A helical minibinder for a Zunongwangia late embryogenesis abundant protein

The surface covered by the binder lay where two strands and their adjoining loops met a helical stretch of the target, a late embryogenesis abundant protein from Zunongwangia.

Target sequence, possibly one domain of the protein: MLGGIAAGAAYYFGKDKVKGYSQALENLSFNLKSVNNISFDGLGGLSLKADVQIVNPSNLDLSIPGSMINIQQIEFFTKSGQLLGTANTNINNIAISAQGTKLLQNIPVQIPISQALGNISELLDIVGDSSNLNIATTIEIFGKQFTL

Starting 93-residue minibinder: SSSSEVEELRKYVKELIEQVKEKLKELEEELGEDNPRVKETKEEIEELEEMVEDGDEEELIEAGLMLKLLYVVIVAQIVQAEKKEEEEEEEEN

Predicted starting complex, target first:
Amino acid sequence: MLGGIAAGAAYYFGKDKVKGYSQALENLSFNLKSVNNISFDGLGGLSLKADVQIVNPSNLDLSIPGSMINIQQIEFFTKSGQLLGTANTNINNIAISAQGTKLLQNIPVQIPISQALGNISELLDIVGDSSNLNIATTIEIFGKQFTL
Amino acid sequence: SSSSEVEELRKYVKELIEQVKEKLKELEEELGEDNPRVKETKEEIEELEEMVEDGDEEELIEAGLMLKLLYVVIVAQIVQAEKKEEEEEEEEN
Repeated sequence: MLGGIAAGAAYYFGKDKVKGYSQALENLSFNLKSVNNISFDGLGGLSLKADVQIVNPSNLDLSIPGSMINIQQIEFFTKSGQLLGTANTNINNIAISAQGTKLLQNIPVQIPISQALGNISELLDIVGDSSNLNIATTIEIFGKQFTL
Repeated sequence: SSSSEVEELRKYVKELIEQVKEKLKELEEELGEDNPRVKETKEEIEELEEMVEDGDEEELIEAGLMLKLLYVVIVAQIVQAEKKEEEEEEEEN
């Protein structure tokens, strides 16, 4: 590898690669597809299973080390913005091809009793239509943490 | 509070049990009485009934709160069963 040309090409390709992955991240989305298996957990409150779809609309594969997605937390909110519950799962090394999707099924979510009791009517709305539940997903990608 | 207030609370929670049982009956009509979800929910209601029969004020409050959450769970199961049936009908047409 020639020194000056190789250094310039590495700098150039590095800059373009970072920009491309930044644009891919800006367009990456996590969509709640369904809420299932709502169950009574006594004094623990409620638990449920969520299906979350990841959509990569970019032309970049997110499939090499550093570009794979590590999910650290998914927070679930009512339409009014109140935190209802969390998914405490670490789902690592999620690879998604260019213009691809990935469905994560049966993600366990815990709704503490105080949140469940404070949001009975919102829970009934969510049961009827899961679009009444919003999510915020904290991921690690490119060695950095983002909340989407 | 006083024993009169506790007995009023007990009566209220017993009325809530009847509302939850009515909703369970709807679920039973959707899924059948032998369905594991129906059987499990019947057992949960029975446990709460035992708590309500002789419970002190704290136990009655707890049972009332649990019954409200159980009502949400039963509604969720009915809605899920109805959505699945609708999807099957749409695929056939």

All structures and effects of substitutions were inferred from computational predictions, and none was measured. Each step was compared with the best design so far, called the parent. Substitutions always refer to the binder.

Step 1, L69Q+V73E, was predicted to bind worse than the starting design. It replaced two hydrophobic side chains on helix 3 with polar ones. Neither design had a reliable placement on the target, so contacts could not explain the difference.

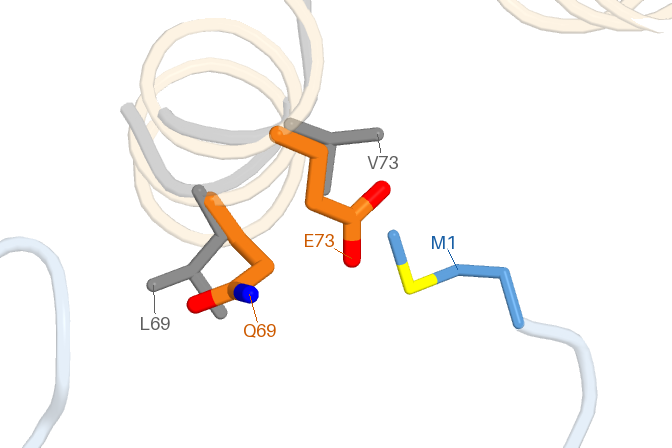
L69Q+V73E near target M1, with the old binder overlaid on the new pose, old side chains in gray, new ones in orange and the target in blue. Dashes in these pictures mark polar contacts in a single prediction; only those that persist from model to model count as bonds in the text.

Step 2, L70A+V73R, was also expected to hurt. It trimmed a leucine and added a long, charged side chain on helix 3, again without a dependable pose to interpret.

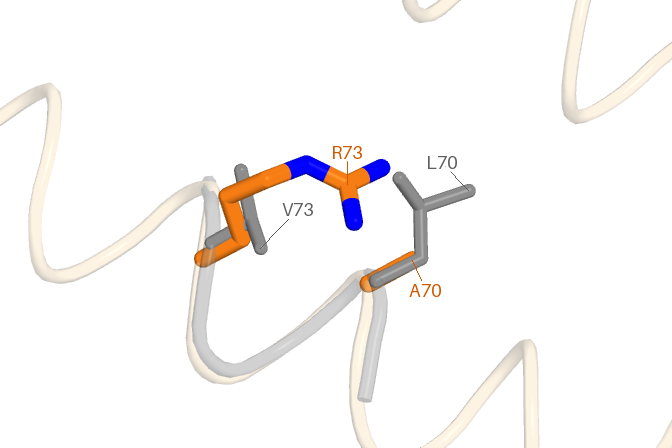
L70A+V73R, with the old binder overlaid on the new pose and no target residue close enough to draw.

In step 3, E62F+L69V left predicted binding about the same. An added aromatic ring and a shorter hydrophobic side chain did not settle the binder's placement, and the starting design remained the parent.

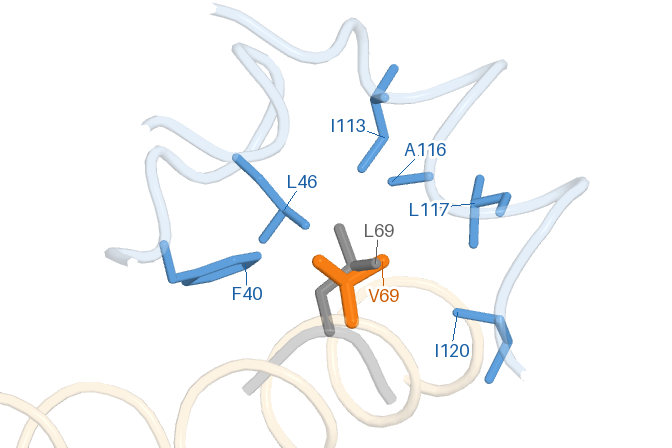
L69V with target F40, L46, I113, A116, L117 and I120.

Step 4, E44Y+V73G, was predicted to bind better and became the parent. A credible pose appeared, with binder Y44 on helix 2 resting against target F40 and G42, and binder G73 just grazing target I38, S39 and F40. Tyrosine may have supplied a broad packing surface while glycine let helix 3 approach the strand, but their contributions were not separated.

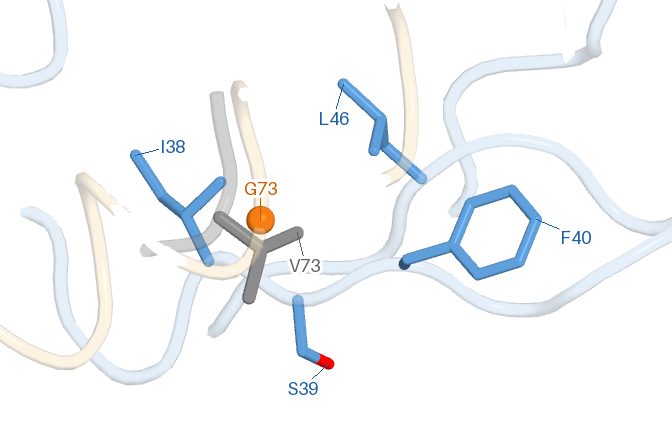
V73G beside target I38, S39, F40 and L46.

In step 5, R37D+L70F was expected to hurt badly. Binder R37 had brushed target N37, and binder L70 had packed against target F40, but the variant could not be placed reliably. The larger ring may have crowded F40, although the charge reversal could also have been responsible.

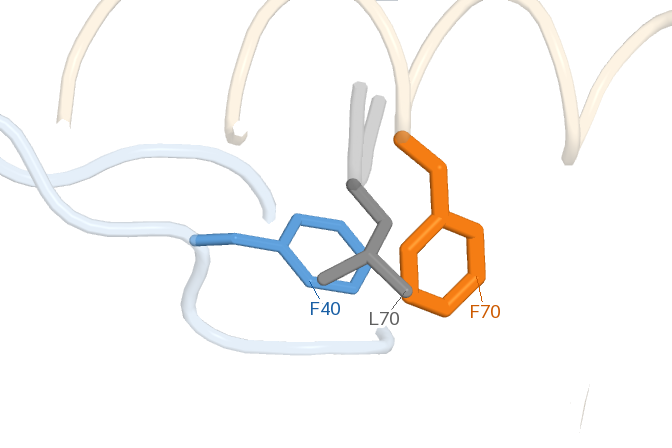
L70F beside target F40.

Step 6, A76Q+Q80V, was predicted to bind far worse. Binder A76 had nestled against target I38 and V127, while binder Q80 had hydrogen-bonded to target N37, including its backbone. The pose became uncertain, plausibly because a larger polar group entered a hydrophobic site while valine removed those hydrogen bonds.

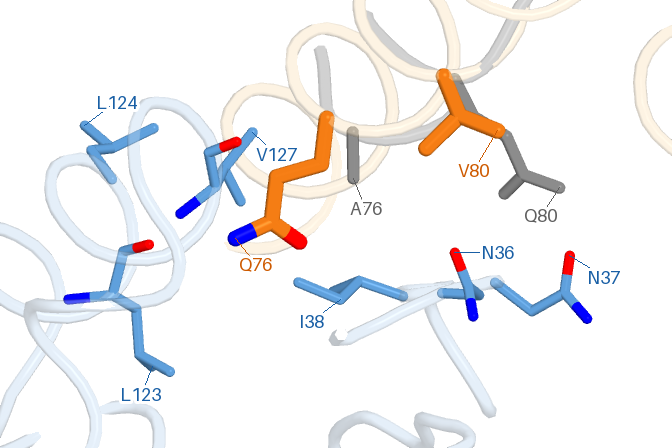
A76Q+Q80V overlaid on the parent's pose, near target N37, I38, L123, L124 and V127.

Step 7, V13A+L69V, was expected to help and was carried forward. Binder position 13, on helix 1, had no persistent target contact before or after. At position 69, valine kept leucine's contacts with target F40, A116 and L117, exchanging I113 and I120 for G45 and L46. Binder K68 moved from target I120 to L117, binder Q80 gained packing and a backbone hydrogen bond with target I38, and binder M66 lost target I113. The shorter side chain may have reseated the helix. However, L69V had brought no gain alongside E62F in step 3, so the benefit may have depended on the newer parent or on V13A.

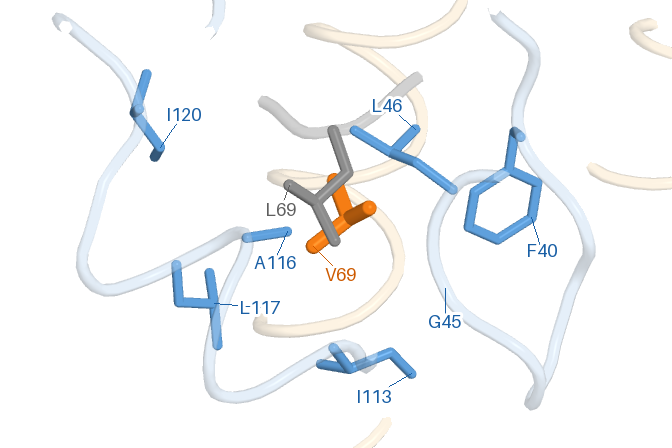
L69V among target F40, G45, L46, I113, A116, L117 and I120.

With K68N+A76I in step 8, predicted binding was much worse. The parent's K68 had lain against target L117 and its A76 against I38 and V127, whereas the variant had no trustworthy pose. Together with step 6, this suggested little room at position 76 for either polar or hydrophobic bulk, though neither substitution was tested alone.

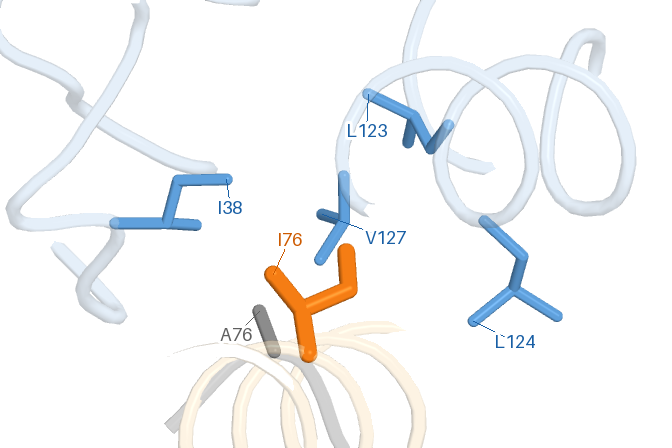
A76I with target I38, L123, L124 and V127.

Step 9, Q77V+K83R, was expected to hurt. Binder Q77 had hydrogen-bonded to the backbone of target I38, whereas valine only skimmed I38 and S39. Binder R83 kept lysine's hydrogen bonds to the backbone of target V127 and G128 and added packing against G128, and binder V69 gained target I113. The lost hydrogen bond therefore seemed the likelier cause.

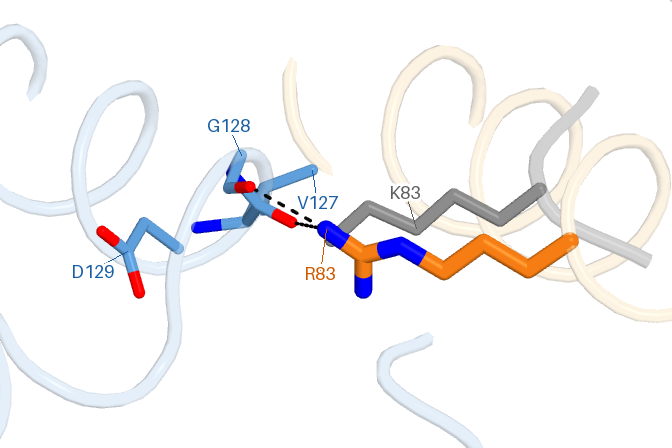
K83R near target V127, G128 and D129.

Step 10, Y44I+V69W, was predicted to bind far worse. Binder Y44 had covered target F40 and G42, and binder V69 had fitted among F40, G45, L46, A116 and L117. No reliable pose remained. Tryptophan was probably too large for that recess, and isoleucine may have been a poor replacement for a flat ring.

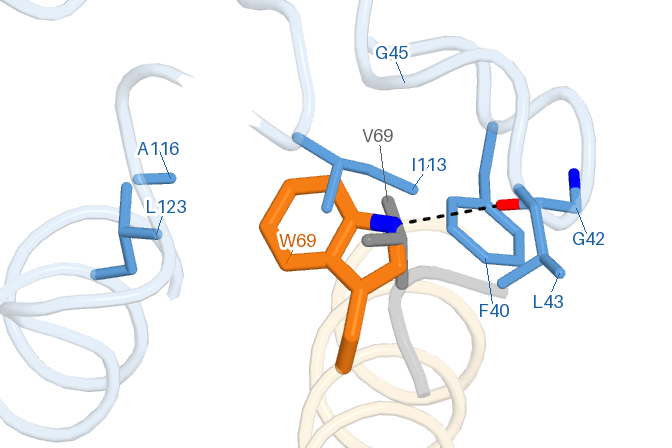
V69W with target F40, G42, L43, G45, I113, A116 and L123.

In step 11, L48Y+Q77N was expected to help greatly, and both substitutions were kept. Binder L48, on helix 2, had made no lasting target contact, but tyrosine reached target F40. Binder N77 preserved the hydrogen bond to the target I38 backbone with a shorter side chain. Binder M66 and V69 regained target I113, while binder Q80 lost its packing against target N37 and its contacts with I38. Further aromatic enclosure of F40 was a plausible explanation, although the shorter amide could have contributed.

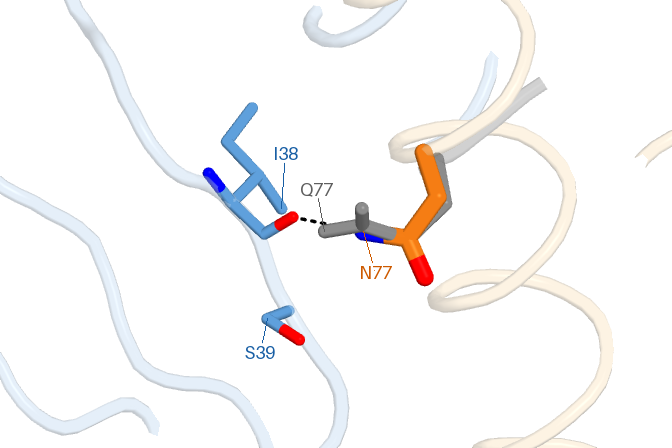
Q77N beside target I38 and S39.

Step 12, Y44L+V79W, was predicted to bind much worse. It removed the binder ring lying against target F40 and G42 and put a bulky one where valine had met target V127. The placement became unreliable. As in step 10, losing Y44 coincided with adding tryptophan, so either could have been the cause.

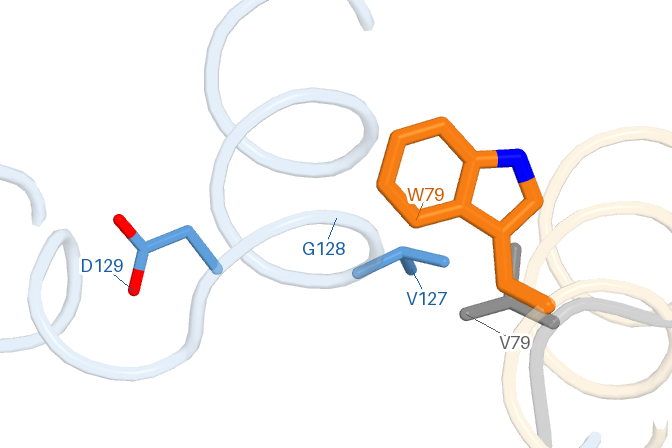
V79W overlaid on the parent's pose, near target V127, G128 and D129.

In step 13, E40N+V52A was expected to hurt severely. Neither helix 2 position contacted the target consistently before or after, and binder R37 merely switched its hydrogen bond from target S39 to N37. The contacts did not explain so large an effect.

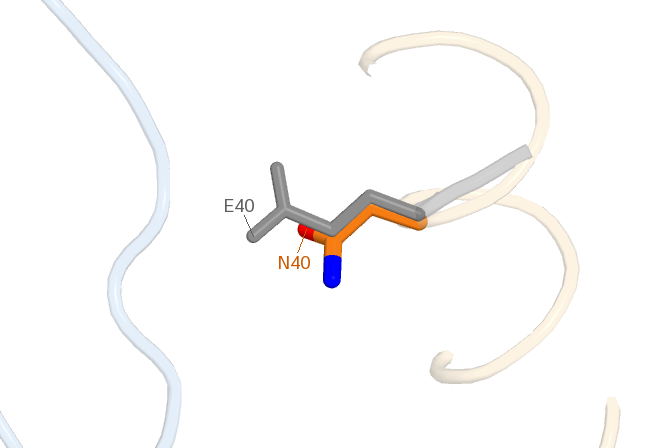
E40N, with no target residue close enough to draw.

Step 14, K68F+V75T, was predicted to bind far worse. Binder K68 and V75 had rested on target L117 and L124 respectively, and the variant lacked a dependable pose. A rigid ring may have fitted poorly in place of flexible lysine, or threonine's hydroxyl may have been unfavorable against leucine.

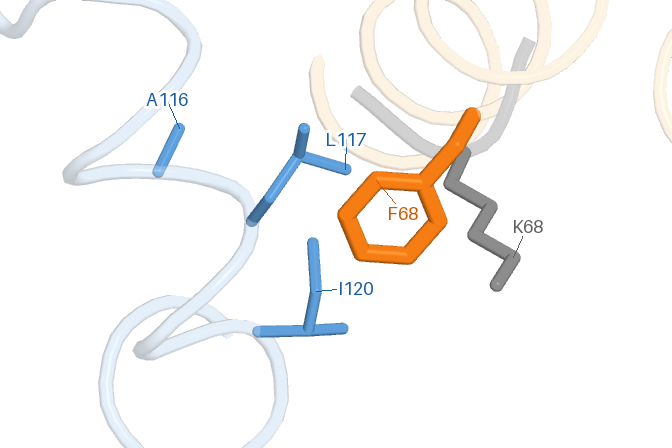
K68F overlaid on the parent's pose, near target A116, L117 and I120.

Step 15, E62Y+K68Q, was expected to make little difference and was not kept. Binder Y62 packed against target L43, which glutamate had only grazed, and binder Q80 regained target N37. Binder Q68, however, traded lysine's packing against target L117 for glancing contacts with L117 and I120. The gains and losses may have cancelled.

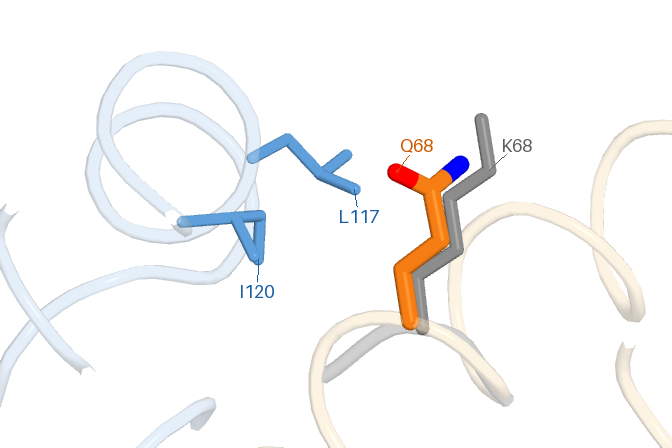
K68Q beside target L117 and I120.

The best design came from step 11 and carried V13A+E44Y+L48Y+L69V+V73G+Q77N. It had a confidently modelled interface and was predicted to bind far better than the start.

Final sequence: SSSSEVEELRKYAKELIEQVKEKLKELEEELGEDNPRVKETKEYIEEYEEMVEDGDEEELIEAGLMLKVLYVGIVANIVQAEKKEEEEEEEEN

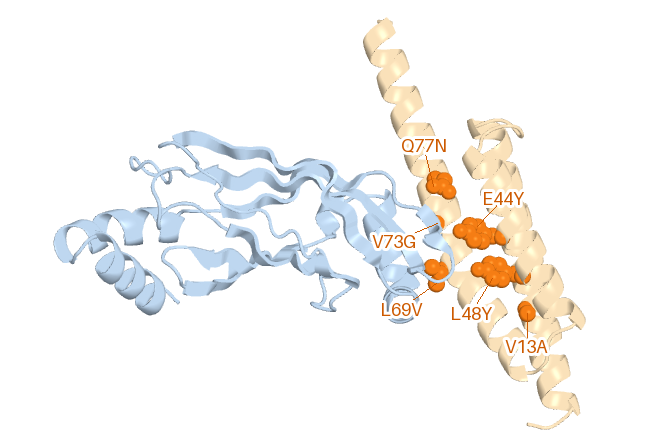
The final complex, with the target in pale blue, the binder in pale orange and side chains that differ from the start as orange spheres.

Overall, the predictions favored surrounding target F40 with aromatic binder residues at 44 and 48 and the hydrophobic side chains of M66, V69 and L70. Binder L65, K68, V72, V75 and V79 extended the packing across target L117, I120, L124 and V127. Beside the strand, the favored design had small residues at 73 and 76, an amide at 77 to hydrogen-bond to the target I38 backbone, and R37 to hydrogen-bond to target S39. The predictions disfavored variants with large rings at binder positions 68, 69, 70 or 79, added bulk at 76, an aliphatic residue at 44 or valine at 77, as well as E40N+V52A outside the contact surface. Because every step paired two substitutions, these preferences for individual positions remained inferences.